# Mutating a nanobody against a HicA family toxin

The target was a HicA family toxin from a type II toxin-antitoxin system. The nanobody's site combined helical residues near the toxin's N-terminus with neighbouring loops and the C-terminal tail. All structures and outcomes here were computed, and none was measured.

Target: MRLPPELRSITVRELCAALERDGFVLDRQRGSHRVYYNPQDKRRVVIPYHRPGATLPYGTLKGIISDLGWTEEDFKRLKLL

Starting nanobody: QVQLVESGGGLVQAGGSLRLSCAASGYISSIRFVGWYRQAPGKERELVAGIYSADGDTYYADSVKGRFTISRDNAKNTVYLQMNSLKPEDTAVYYCAAVIYVDGAKRYWGQGTQVTVSS

Modelled complex:
């Protein structure tokens, strides 16, 4: 999936806020990584969180979004676009 | 709130050049991305070029690569779109937009500037 170019400008903090809007909760923090868990559908994702005000590399962001199954409709619903 | 004012549009012959300007004011320190979008009659608005505030990296749609260049003058708070080798299919209203993240994404649009490329 090709990400909308605007999405590359989100910070890690903003990605995590979108996860919470999608029903994820912070499950644990292990050093500089956070594990988020969605109790409704049991999805789990690991987020690098050592620089929450920074953006993620494109490949890392794309991989996370692909694992979450988010579509363009989800980006709007989750206030990412 | 961010205000954006576009300028530089006009009528130009195919093969010609135009430079669009997007002057920003207001809460500009929070802008994450400035994009140039275009909309031709009957078509959806499409992103053609963008610049990221954090590192100055750029984005270009395939249809404009090598012909259009986005740049930024931080002293003037202005983003430019240099459009070279213009084609009739570049005819559209061009809009700049600024993206900020506060409580989710917020996009502020300019009023648009018409570019007409004649054969």
């Amino acid at each position: 999936m090709r990400l909308p170019p605007e999405l590359r400008s989100i910070t890690v903090r903003e990605l995590c806020a979108a996860l919470e809007r999608d029903g994820f909760v912070l499950d644990r923090q292990r050093g500089s990584h956070r594990v988020y868990y969605n109790p409704q559908d049991k999805r789990r994702v690991v987020i690098p969180y050592h620089r929450p005000g920074a953006t993620l590399p494109y490949g890392t962001l794309k991989g996370i979004i692909s694992d979450l199954g988010w579509t363009e409709e989800d980006f709007k619903r989750l206030k990412l676009l | 709130q961010v205000q954006l004012v576009e300028s530089g549009g006009g009528l130009v012959q195919a093969g010609g050049s135009l430079r669009l300007s997007c002057a920003a004011s207001g809460y500009i320190s929070s802008i994450r991305f400035v994009g140039w979008y275009r909309q031709a009659p009957g078509k959806e608005r499409e992103l053609v070029a963008g610049i990221y505030s954090a590192d100055g990296d750029t984005y270009y749609a395939d249809s404009v690569k090598g012909r259009f260049t986005i740049s930024r003058d931080n002293a003037k708070n202005t983003v430019y779109l240099q459009m070279n080798s213009l084609k009739p299919e570049d005819t559209a209203v061009y809009y700049c937009a600024a993206v900020i993240y506060v409580d989710g994404a917020k996009r502020y649009w300019g009023q648009g500037t018409q570019v007409t490329v004649s054969s």

Numbering runs sequentially along each chain, without an antibody scheme. Every mutation was in the nanobody, and each step was made from and compared with the best design so far.

## Step 1: tyrosine 52 to methionine, glycine 104 to arginine

Tyr52 in CDR2 packed against target Pro5 and Arg8 and hydrogen-bonded to the Pro5 backbone; Gly104 in CDR3 grazed target Arg21 and Lys79. The variant ranked far lower, with no reliable binding pose. Losing the ring or crowding CDR3 could have been responsible.

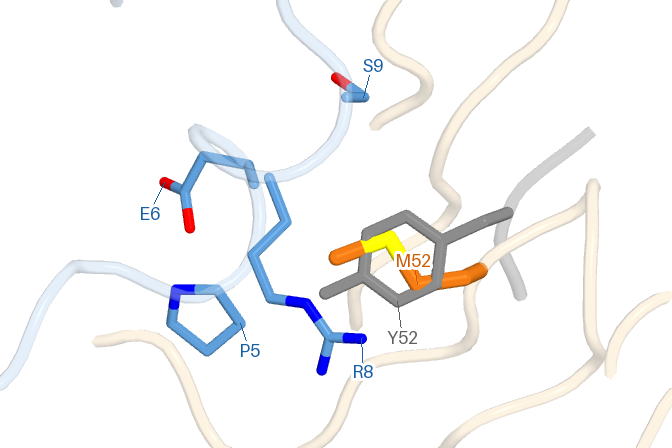
Tyrosine 52 to methionine near target Pro5 and Arg8, with the old side chain gray, the new orange and target residues blue. These views use one predicted model apiece and draw its polar contacts as dashes; the discussion ignores those that don't recur across predictions.

## Step 2: tyrosine 52 to phenylalanine, tyrosine 101 to leucine

Tyr52 held target Pro5, while Tyr101 in CDR3 lay against target Ile10, Glu14 and Leu80, bonding to the Leu80 backbone. This pair came out far behind in the prediction. Both hydroxyls and one ring were gone, but without a dependable pose their effects could not be separated.

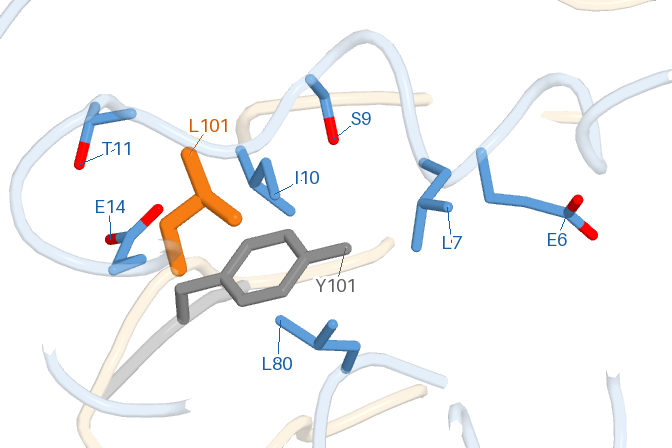
Tyrosine 101 to leucine, overlaid on the earlier pose near target Ile10, Glu14 and Leu80.

## Step 3: tyrosine 59 to histidine, tyrosine 101 to glutamate, arginine 107 to glycine

Tyr59 in CDR2 rested on target Pro5, Tyr101 on Ile10 and Glu14, and Arg107 in CDR3 brushed target Glu6 and Leu81. The mutations were predicted to impair binding severely, leaving the placement uncertain. Glutamate may have been repelled by target Glu14.

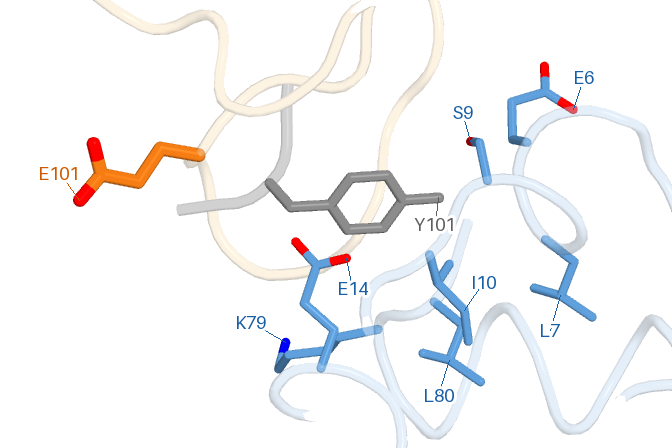
Tyrosine 101 to glutamate near target Ile10, Glu14 and Leu80.

## Step 4: phenylalanine 33 to isoleucine, tyrosine 101 to phenylalanine, glycine 104 to threonine

Phe33 in CDR1 packed on target Glu6, Tyr101 bonded to target Leu80, and Gly104 sat at the interface's edge. The result was far inferior by the score. No convincing complex emerged; lost packing, the missing hydroxyl or a stiffer loop might each have contributed.

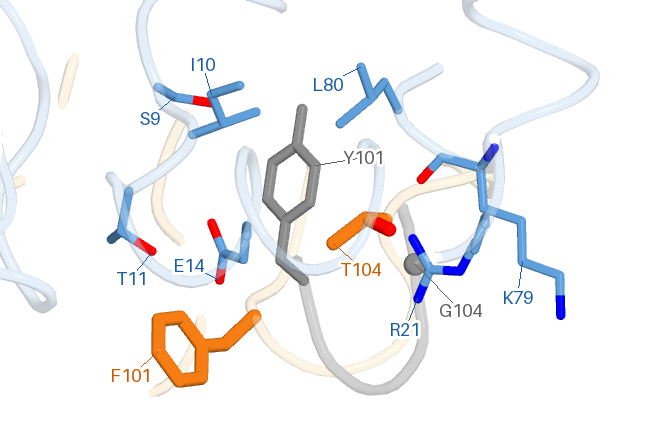
Tyrosine 101 to phenylalanine and glycine 104 to threonine, overlaid on the earlier pose near target Glu14, Lys79 and Leu80.

## Step 5: aspartate 57 to glutamate, aspartate 103 to serine, alanine 105 to leucine

Asp57 in CDR2 and Asp103 in CDR3 formed salt bridges with target Arg8 and Arg21, respectively. Ala105 touched target Leu80 and Leu81 and made a backbone hydrogen bond with Lys79. This variant ranked far higher and became the best design so far.

Leu105 packed against target Leu7, Ser9, Ile10 and Leu81, its backbone now bonding to Leu80. Tyr101 left target Leu80 for the Lys79 backbone, and the nanobody's Val99 met target Glu6. Glu57 and Ser103 only skimmed the target, though the nanobody's Asp55 took over the Arg8 bridge. Leucine filling a largely hydrophobic patch seemed the likeliest benefit, but it was not tested alone.

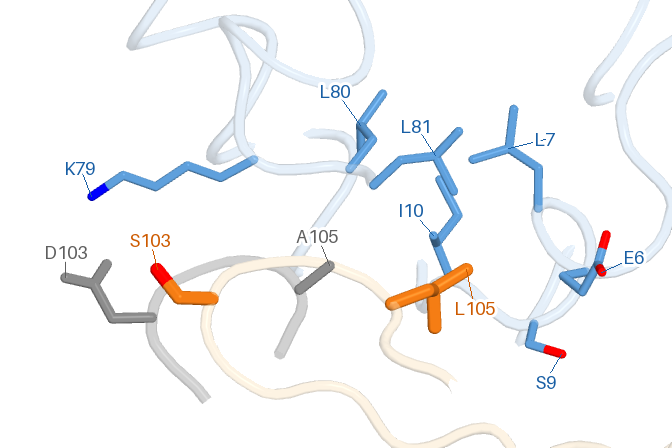
Alanine 105 to leucine and aspartate 103 to serine near target Leu7, Ile10, Lys79 and Leu81.

## Step 6: tyrosine 101 to asparagine, arginine 107 to isoleucine

Tyr101 now spanned target Glu14 and Lys79, and Arg107 formed a salt bridge with target Glu6. The variant fell far behind in the prediction and had no trustworthy pose. Asparagine was perhaps too short, and isoleucine could not pair with an acid.

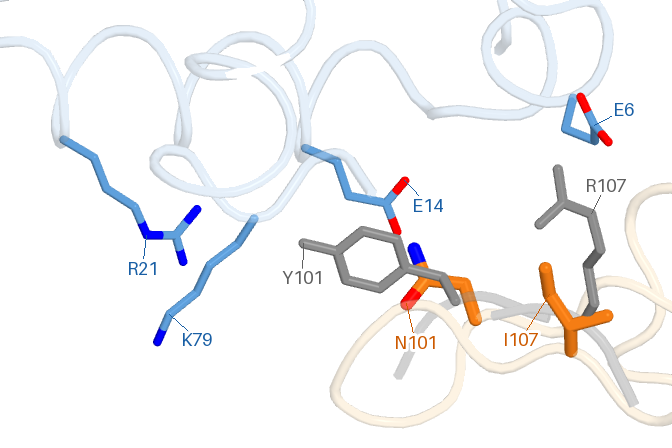
Tyrosine 101 to asparagine and arginine 107 to isoleucine, overlaid on the earlier pose near target Glu6, Glu14 and Lys79.

## Step 7: tyrosine 52 to phenylalanine, glycine 104 to serine, leucine 105 to phenylalanine

Tyr52 bonded to target Pro5, Gly104 skirted the target's tail, and Leu105 occupied the hydrophobic patch. The combination ranked much lower, its docking unresolved. Extra bulk at two adjacent CDR3 positions may have fitted poorly.

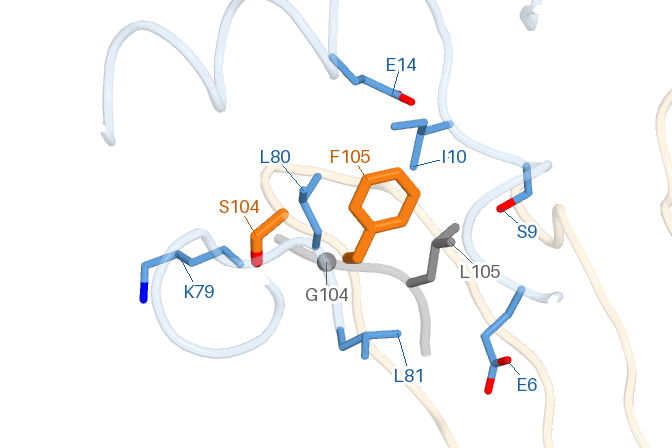
Leucine 105 to phenylalanine and glycine 104 to serine near target Ile10, Leu80 and Leu81.

## Step 8: tyrosine 52 to phenylalanine, alanine 54 to glutamine, arginine 107 to tyrosine

Tyr52 and Arg107 engaged target Pro5 and Glu6, while the nanobody's Ala54 in CDR2 grazed target Thr55. The variant came out about level in the prediction and was not kept.

Phe52 packed on target Arg8 and Ser9, Gln54 bonded to the backbone of target Gly53, and Tyr107 both packed against and hydrogen-bonded to target Glu6. New contacts may have offset lost ones. The Tyr52 hydroxyl was thus dispensable here, pointing suspicion at the accompanying mutations in steps 2 and 7.

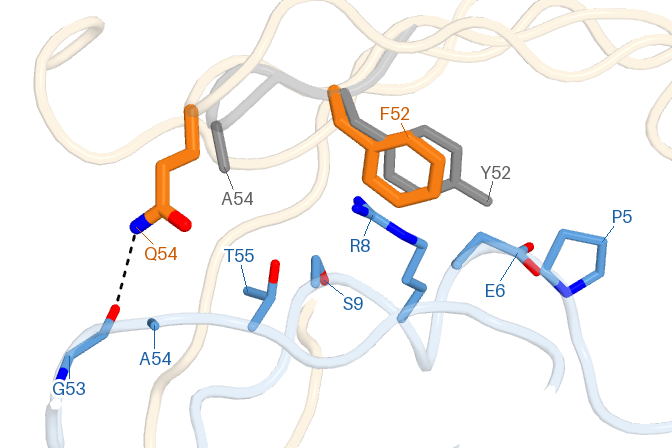
Tyrosine 52 to phenylalanine and alanine 54 to glutamine near target Arg8, Ser9 and Gly53.

## Step 9: tyrosine 59 to phenylalanine, glycine 104 to valine

Tyr59 lay on target Pro5, and Gly104 lightly touched target Lys79 to Leu81. A large impairment of binding was predicted, with no credible pose. Since phenylalanine preserved the ring, branched valine in the tight space of a glycine was the likelier cause.

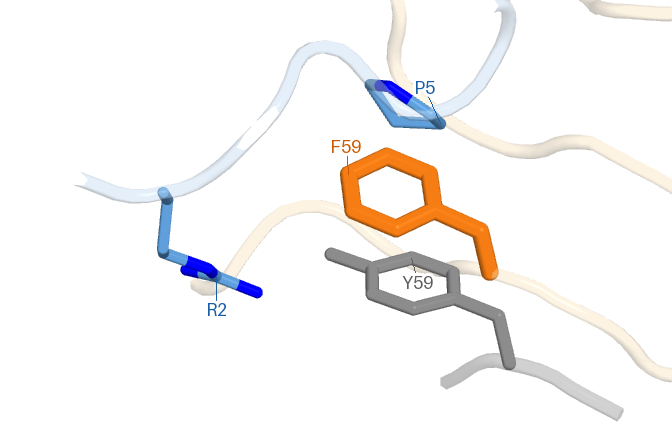
Tyrosine 59 to phenylalanine near target Arg2 and Pro5.

## Step 10: aspartate 55 to glutamate, tyrosine 101 to phenylalanine, leucine 105 to glutamate

Asp55 paired with target Arg8, Tyr101 bonded to target Lys79, and Leu105 nestled against target Leu7 and Ile10. By the score this variant was greatly inferior, and its orientation was uncertain. Burying a charge in the hydrophobic patch was probably costly.

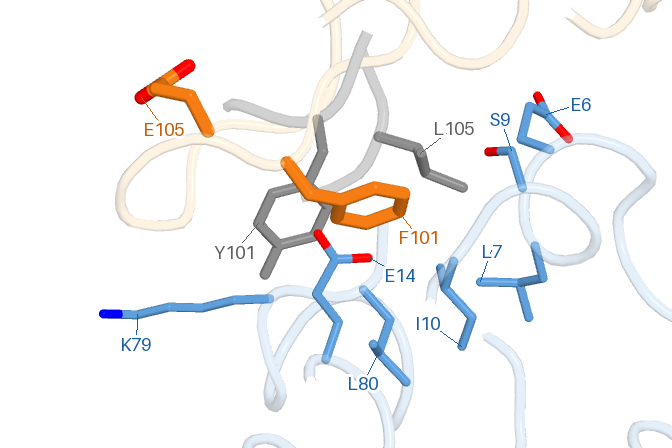
Tyrosine 101 to phenylalanine and leucine 105 to glutamate near target Leu7, Ile10 and Lys79.

## Step 11: valine 102 to arginine, arginine 107 to lysine

Val102 in CDR3 had no persistent target contact; Arg107 bridged to target Glu6. The pair was predicted to improve binding and became the best design so far. Lys107 kept the salt bridge and added packing against Glu6, which may explain the gain. Arg102 made no lasting contact, though an indirect contribution remained possible.

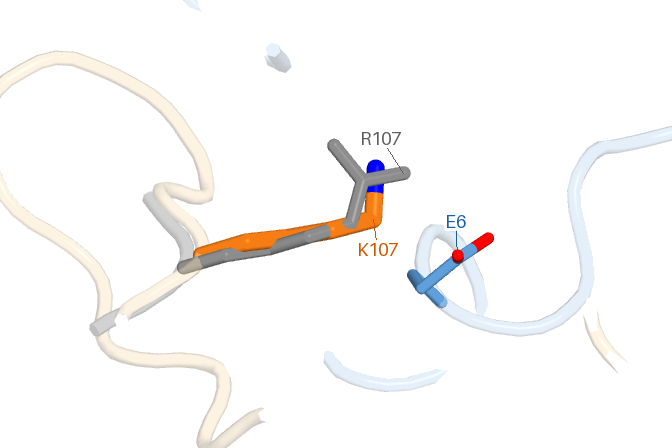
Arginine 107 to lysine beside target Glu6.

## Step 12: tyrosine 101 to phenylalanine, serine 103 to phenylalanine

Tyr101 packed on target Ile10 and Glu14 and bonded to the Lys79 backbone; Ser103 brushed target Lys79 and Leu81. The variant ranked lower. Phe101 retained the packing without the hydrogen bond, Phe103 hardly reached the target, and Leu105 lost target Ser9. This suggested that the ring could support the pose while the hydroxyl added a useful anchor.

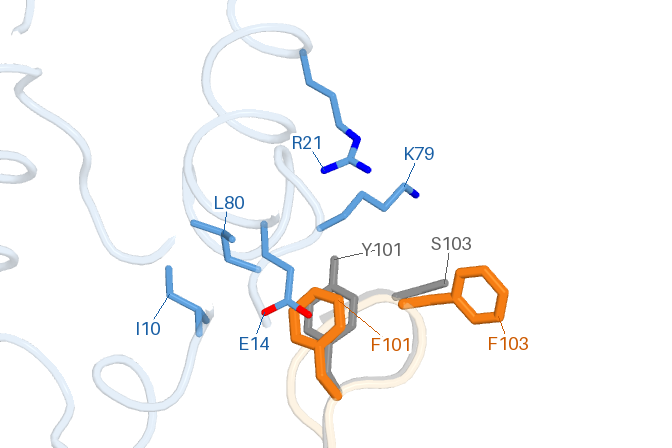
Tyrosine 101 and serine 103 to phenylalanine near target Ile10, Glu14 and Lys79.

## Step 13: arginine 32 to leucine, tyrosine 101 to arginine, serine 103 to glutamate

Arg32 in CDR1 bonded to the backbone of target Ser9 and formed a salt bridge with Glu14. Tyr101 also touched that glutamate, while Ser103 was peripheral. The prediction put this variant far behind, without a settled pose. Arginine at 101 apparently could not make up for the lost bridge and ring.

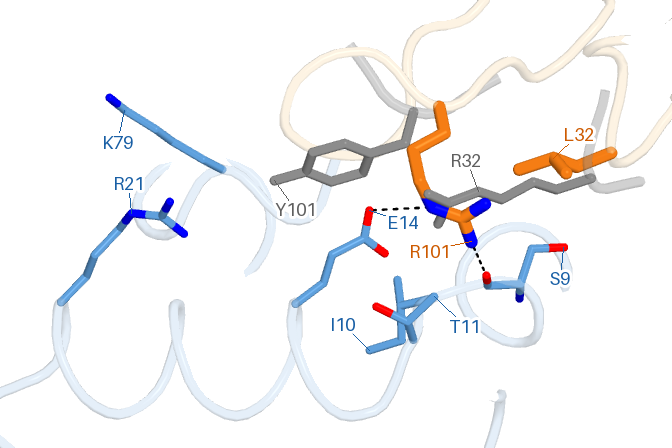
Tyrosine 101 to arginine and arginine 32 to leucine near target Ser9, Ile10 and Glu14.

## Step 14: arginine 32 to glutamine, tyrosine 101 to histidine, leucine 105 to alanine

Arg32 and Tyr101 met target Glu14, and Leu105 covered the hydrophobic patch. These mutations were predicted to impair binding greatly. No reliable pose remained, plausibly because charge pairing and packing were reduced together.

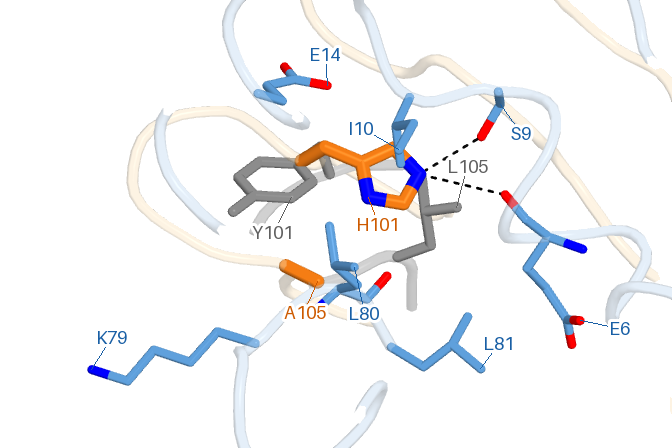
Tyrosine 101 to histidine and leucine 105 to alanine near target Ile10, Glu14 and Leu81.

## Step 15: tyrosine 52 to histidine, alanine 54 to methionine

Tyr52 sat against target Pro5 and Arg8; the nanobody's Ala54 had no consistent partner. The variant ranked far lower and could not be placed with confidence. Histidine's smaller, more polar ring may have packed less well than tyrosine or phenylalanine, though methionine could also have interfered.

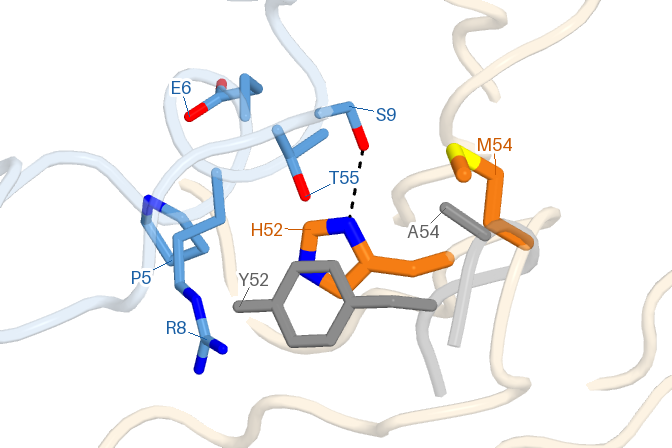
Tyrosine 52 to histidine and alanine 54 to methionine near target Pro5, Arg8 and Thr55.

## Step 16: arginine 32 to glutamine, tyrosine 59 to leucine

Arg32 engaged target Ser9 and Glu14, while Tyr59 packed on target Pro5 and now also hydrogen-bonded to Arg2. The variant was far inferior by the score.

Gln32 kept the Ser9 bond and Leu59 the Pro5 packing, but the links to Glu14 and Arg2 vanished. The pose shifted: despite some new contacts, Asp55 lost target Arg8, Tyr101 its Lys79 bond, and Leu105 target Leu7. The missing polar links had probably helped orient the nanobody.

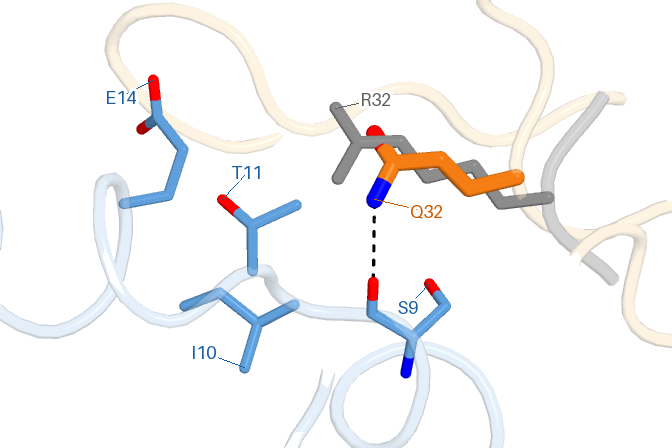
Arginine 32 to glutamine near target Ser9 and Glu14.

## Step 17: glutamate 57 to aspartate, tyrosine 101 to leucine, leucine 105 to glycine

Glu57 by now bridged to target Arg8, and Tyr101 and Leu105 both packed on target Ile10. The variant came out far behind in the prediction, lacking a dependable pose. Aspartate had made that bridge originally, so diminished CDR3 packing was the likelier explanation.

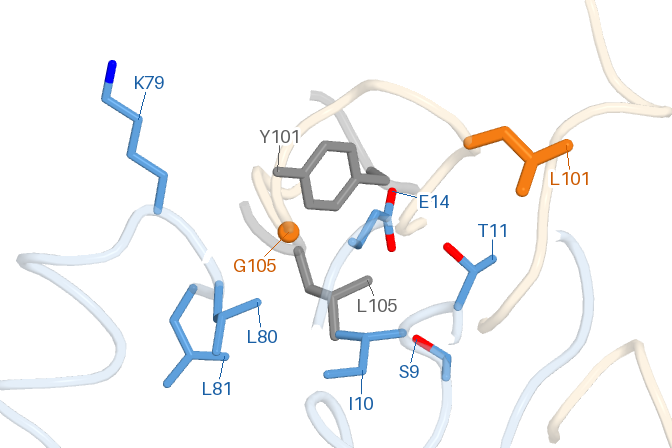
Leucine 105 to glycine and tyrosine 101 to leucine near target Ile10, Glu14 and Leu81.

## What the predictions favor for this target

The best design overall came from step 11, carrying Glu57, Arg102, Ser103, Leu105 and Lys107. It ranked far higher than the start, and its interface was predicted with confidence.

Final nanobody: QVQLVESGGGLVQAGGSLRLSCAASGYISSIRFVGWYRQAPGKERELVAGIYSADGETYYADSVKGRFTISRDNAKNTVYLQMNSLKPEDTAVYYCAAVIYRSGLKKYWGQGTQVTVSS

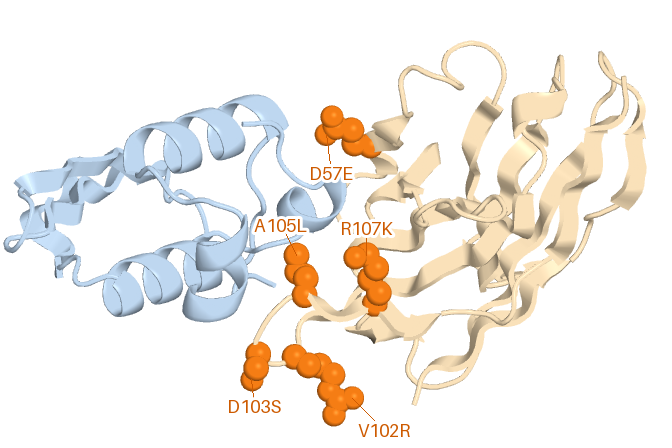
The final complex, with the target pale blue, the nanobody pale orange and side chains differing from the start as orange spheres.

The predictions favored a nanobody with leucine at 105 against the target's hydrophobic patch and tyrosine at 101 linking target Ile10, Glu14 and Lys79. Around these, they favored complementary charges: Arg32 for target Glu14, lysine at 107 for target Glu6, and acids at 55 and 57 for target Arg8. Tyrosine or phenylalanine suited 52, and tyrosine suited 59, beside target Pro5. Phe33 and the framework's Tyr37 and Leu47 completed the contacts with target Glu6 and Pro5.

The changes to avoid were replacing Tyr101 or Arg32, adding a side chain at Gly104, and making 105 tiny, charged or aromatic. Because mutations always came in groups, these preferences remain inferences.